A tyrosine on a helix, flanked by small nonpolar side chains, marks the site addressed here on elongation factor P hydroxylase from Gammaproteobacteria. The binder is a 74-residue minibinder that lays its strands across this surface. All structures and binding effects described are computed predictions, not measurements.

Target sequence: MNARFLEKTFHDVFFSAYNTVLKGGFEEPFYLAQDPQGISQIQYRYDYPSSALHEVSHWCVAGPQRRQQDDFGYWYAEDGRSLEQQKEFEKFEVQPQAYECLLHWSCGMRFDVSVDNLALPDYDASPFRNAVLQRALELIENGIPERVLAYATALYVNHYQAPAASLLSHLRECHENYCR

Starting binder: MYSVVRLKDGSYIIYAYNEKGEPVLALLFLTDDGKLALRLKLFNPDDDKYEQKTIEVKNLEEAIKYVKEFLKKQ

Each trial modifies the incumbent, the best design so far, and is compared with it. Replaced residues always belong to the binder, and the partners they touch to the target.

Trial 1 changes Lys8 to Asn, in a loop against target Asn158, and Tyr15 to Phe, where the tyrosine touches Ala17 and Tyr18 and hydrogen-bonds to the Val13 backbone. The variant is predicted to engage the target about as strongly as the incumbent, which stays. Asn8 gains a hydrogen bond to Asn158, while Phe15 loses its own but keeps the ring contacts, suggesting the hydroxyl is dispensable.

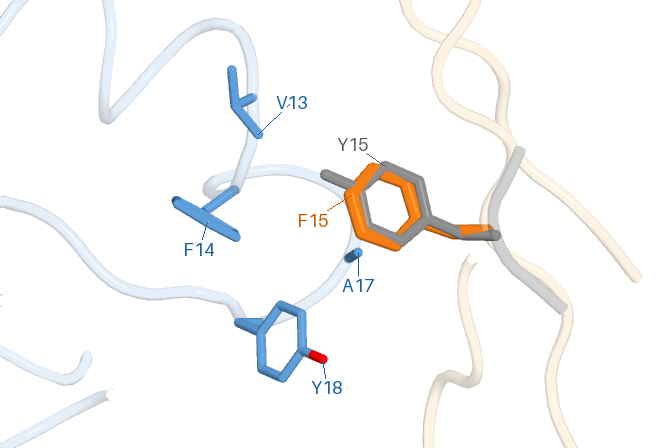
Tyr15 to Phe beside target Val13, Phe14, Ala17 and Tyr18, with the old side chain gray, the new one orange and target residues blue. Dashes in these pictures mark polar contacts in a single prediction; some don't hold up in repeat predictions, and the text doesn't count them.

Trial 2 combines Leu7 to Ile, Tyr15 to Leu and Arg39 to Tyr. Leu7 rests on target Ala154 and Val157, Tyr15 by Tyr18, and Arg39 on Leu149. The predicted effect on binding is strongly detrimental. No reliable pose emerges, so the cause remains open.

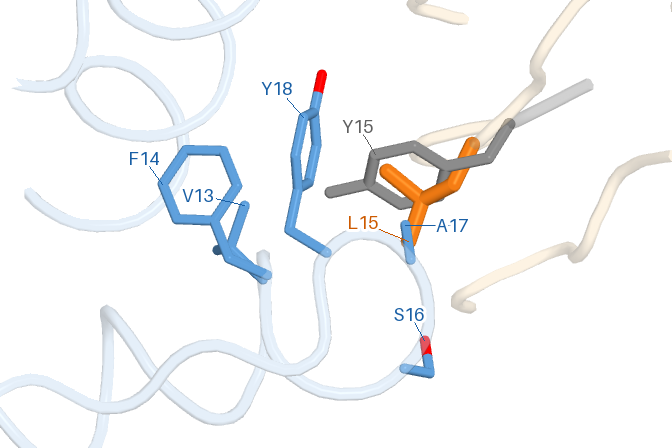
Tyr15 to Leu, overlaid on the earlier pose, near target Val13, Ala17 and Tyr18.

Trial 3 changes Leu7 to Arg and Arg39 to Gln at those same sites, plus Pro23 to Asn, where proline meets target Tyr18. The set greatly weakens predicted binding. Placement is uncertain, but a charge may suit the nonpolar Ala154 and Val157 poorly.

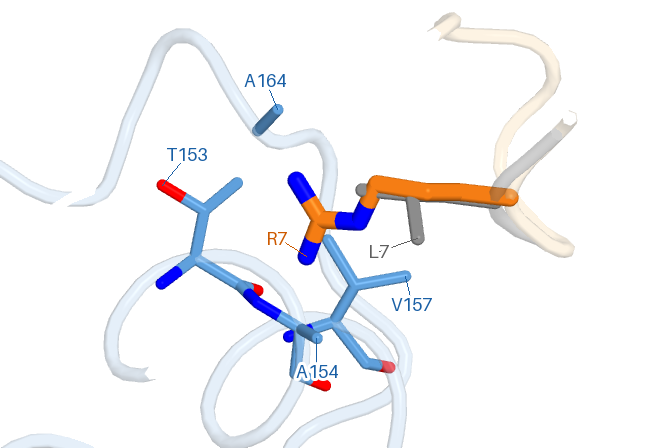
Leu7 to Arg, overlaid on the earlier pose, near target Ala154 and Val157.

Trial 4 shortens Ile13 to Val, between target Val13 and Ala150, and Leu30 to Val, which only grazes Ala165. The modelled binder plausibly binds worse. It has no dependable pose, though smaller side chains could leave gaps.

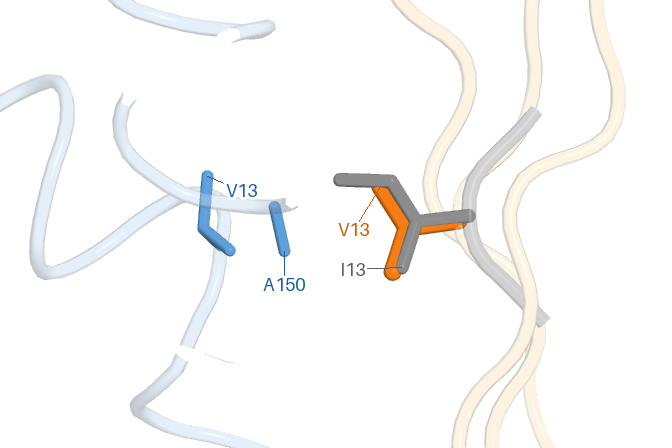
Ile13 to Val beside target Val13 and Ala150.

Trial 5 makes Leu7 to Met, Ile13 to Leu and Leu27 to Gly, in neighboring strands that cover target Val157, Ala150 and Thr153, respectively. Predicted affinity declines sharply. The pose is unresolved; glycine removes a side chain and may also destabilize its strand.

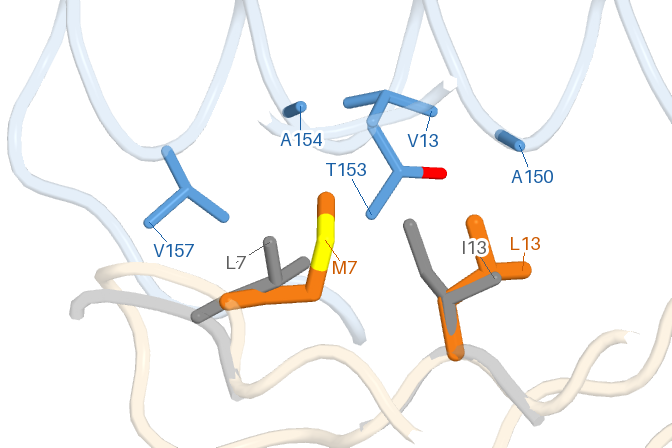
Leu7 to Met and Ile13 to Leu, overlaid on the earlier pose, near target Val13, Ala150 and Val157.

Trial 6 changes Val5 to Gln, Lys41 to Tyr and Gln52 to Leu. Val5 brushes target Asp12 and Val13, Lys41 meets Glu146, and Gln52 meets Gly143. All told, the variant is expected to bind far more weakly. Without a trustworthy pose, contacts cannot explain why.

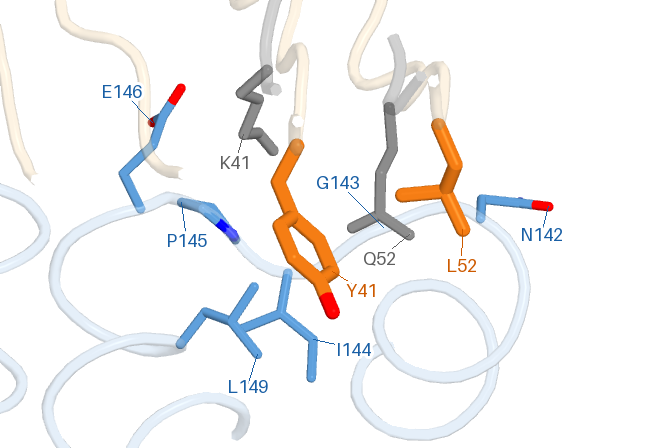
Lys41 to Tyr and Gln52 to Leu along target Asn142 through Glu146.

Trial 7 changes Tyr15 to Gln and Pro23 to Phe, both bordering target Tyr18. The variant is predicted to engage the target much less strongly than the incumbent. Its placement is unclear, but as in trial 2, losing the aromatic ring at binder position 15 may contribute.

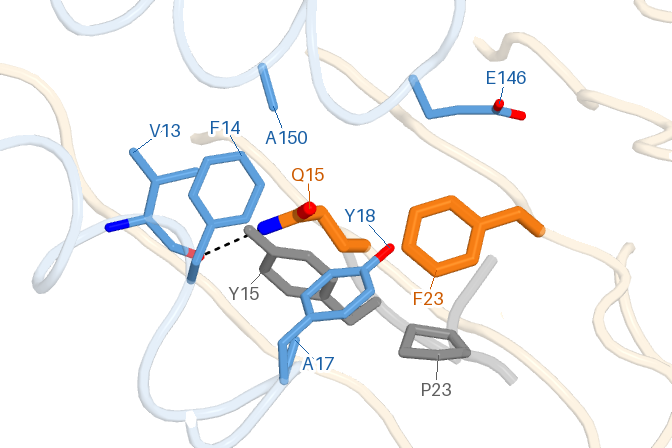
Tyr15 to Gln and Pro23 to Phe around target Val13, Tyr18 and Glu146.

Trial 8 changes Tyr17 to Trp, where tyrosine just reaches target Ser16 and Ala17, and Phe29 to Tyr, against Ala165. The predicted effect is favorable, and the variant becomes the incumbent. Trp17 settles onto Ser16 and Ala17, Tyr29 retains Ala165, and binder Leu25 adds Ala150. The larger indole may cover the helix better, although neither replacement is tested alone.

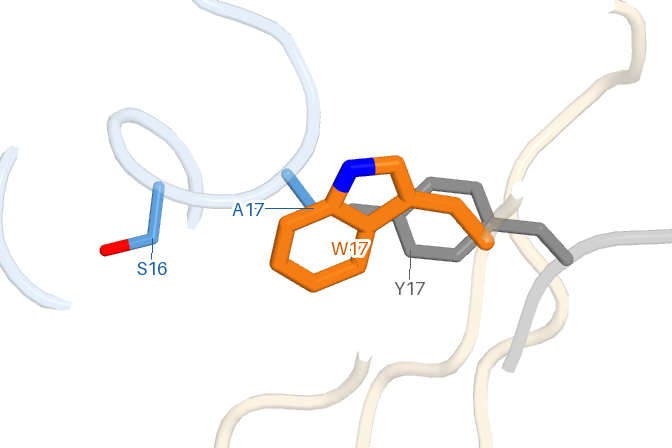
Tyr17 to Trp beside target Ser16 and Ala17.

Trial 9 makes Ser3 to Asn, Ile13 to Leu and Tyr15 to Phe. Ser3 skims target Ser16, Ile13 touches Val13 and Ala150, and Tyr15 contacts Val13, Ala17 and Tyr18. The combination strengthens predicted binding and is carried forward. The pose shifts: Asn3 hydrogen-bonds to Ser16, Leu13 meets Ala150 and Thr153, and Phe15 nestles among Val13, Phe14, Tyr18 and Ala150. Binder Trp17 reaches Tyr18 and Pro23 moves to Glu146, while Glu22 loses a salt bridge to target Arg67. Leu13 and Phe15 brought no gain in their earlier combinations, so the benefit probably depends on context.

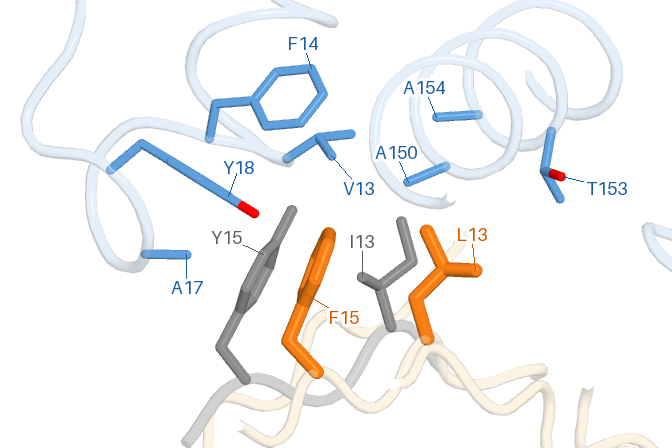
Tyr15 to Phe and Ile13 to Leu among target Val13, Phe14, Tyr18, Ala150 and Thr153.

Trial 10 changes Pro23 to Glu, beside target Glu146, and Tyr50 to Gln. Tyr50 lies over Gly143 and Pro145, hydrogen-bonds to Glu146, and pairs backbones with Asn142. The modelled binder plausibly binds far worse. Glu23 hydrogen-bonds to Tyr18, but Gln50 gives up Pro145 and Glu146, and binder Asn3, Val5 and Trp17 lose contacts. Glutamine apparently cannot stand in for the ring and its hydroxyl.

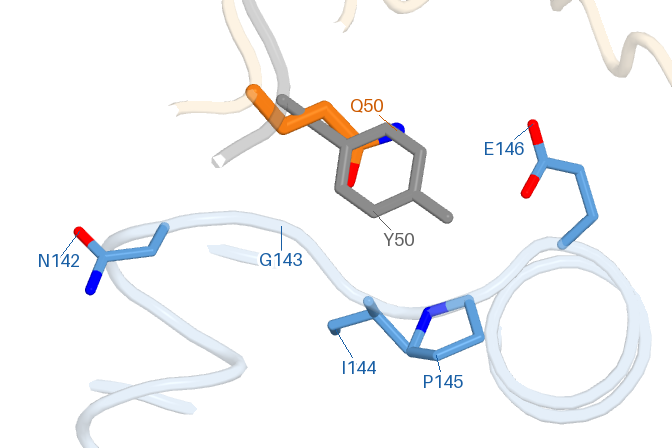
Tyr50 to Gln along target Asn142 through Glu146.

Trial 11 changes Leu25 to Val, where leucine spans target Glu146, Leu149 and Ala150, and Phe43 to Tyr, which starts without a stable partner. Predicted affinity declines. Val25 keeps only Glu146, probably being too short, and Tyr43 finds no lasting contact. Binder Lys49 and Tyr50 also release Asn142.

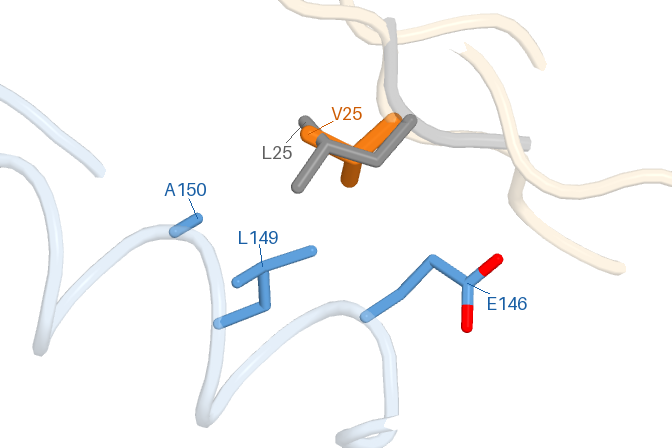
Leu25 to Val beside target Glu146, Leu149 and Ala150.

Trial 12 pairs Pro23 to Glu with Leu25 to Val, both starting against target Glu146. Overall, the variant is expected to bind more weakly. Glu23 gains a salt bridge to Arg147 and a hydrogen bond to Tyr18, but Val25 again misses Leu149, and binder Trp17 leaves Tyr18. The polar gains seemingly do not repay the lost packing.

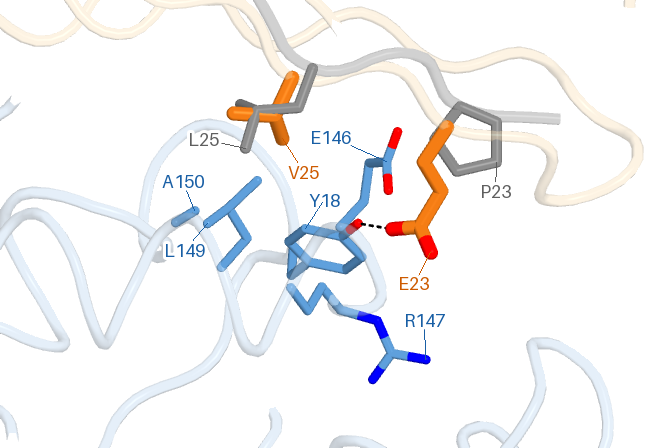
Pro23 to Glu and Leu25 to Val near target Tyr18, Glu146, Arg147 and Leu149.

Trial 13 combines Lys41 to Phe, Leu42 to Arg and Tyr50 to Gln. Lys41 hydrogen-bonds to the target Ile144 backbone, Leu42 has no consistent partner, and Tyr50 covers the adjoining loop. The variant is predicted to engage the target less strongly than the incumbent. Phe41 reaches Leu149, Arg42 grazes Glu146, and binder Phe43 gains Pro145 and Glu146. Gln50 bonds to the Ile144 backbone but loses Asn142, Pro145 and Glu146, which likely outweighs those additions.

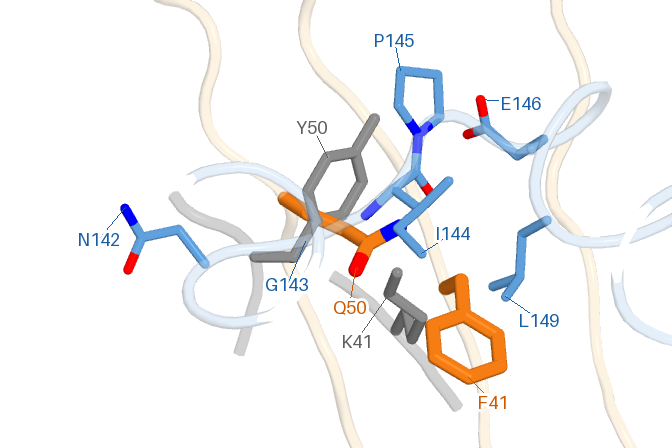
Tyr50 to Gln and Lys41 to Phe near target Asn142, Ile144, Pro145 and Leu149.

Trial 14 changes Leu7 to Phe, against target Ala154 and Val157, and Tyr50 to Arg, over Gly143 and Pro145. The predicted effect is severely detrimental. No credible pose results, leaving the two replacements' roles unknown.

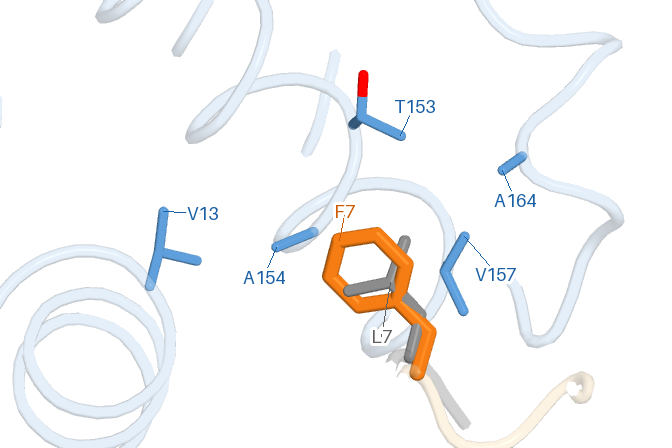
Leu7 to Phe, overlaid on the earlier pose, near target Ala154 and Val157.

Trial 15 changes Leu25 to Phe and Tyr50 to Phe, which approach target Glu146 from its helix and the preceding loop, respectively. The pair greatly weakens predicted binding. Phe25 keeps leucine's partners, whereas Phe50 retains only Gly143, and binder Asn3 and Val5 lose contacts. The hydroxyl of Tyr50 may matter, though the bulk of Phe25 could also disturb the fit.

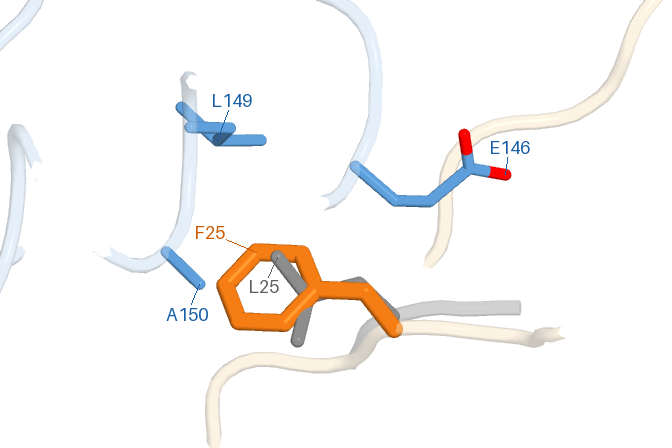
Leu25 to Phe beside target Glu146, Leu149 and Ala150.

The best design is that of trial 9, carrying Asn3, Leu13, Phe15, Trp17 and Tyr29. It is predicted to bind far better than the start, with a confidently modelled interface.

Final binder: MYNVVRLKDGSYLIFAWNEKGEPVLALLYLTDDGKLALRLKLFNPDDDKYEQKTIEVKNLEEAIKYVKEFLKKQ

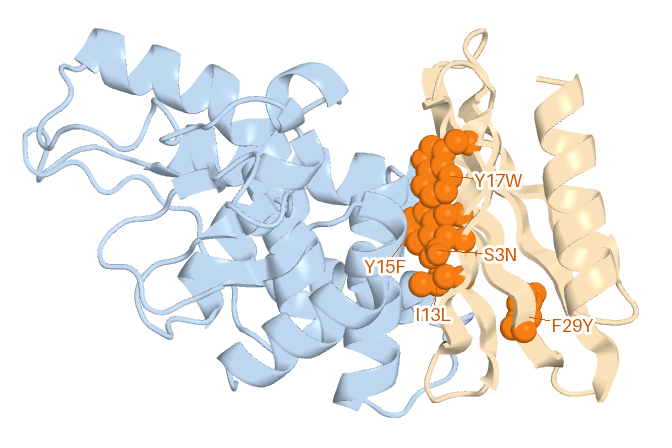
The final complex, with the target pale blue, the binder pale orange and side chains that differ from the start as orange spheres.

The predictions favor nonpolar coverage of the target's helices: aromatic Phe15 and Trp17 around target Tyr18, and leucines at binder positions 7, 13 and 25 against Val157, Thr153 and Leu149, respectively. At the edges, they favor polar anchors: Asn3 to target Ser16, Asp9 to the Ala164 backbone, Lys41 to the Ile144 backbone, and Tyr50, whose ring covers Pro145 while the residue bonds to Asn142 and Glu146. Although replacements are only tested in combination, the predictions argue against replacing Leu7, Pro23 or Tyr50, resizing Leu25, removing the ring at position 15, or trading packing for an extra salt bridge.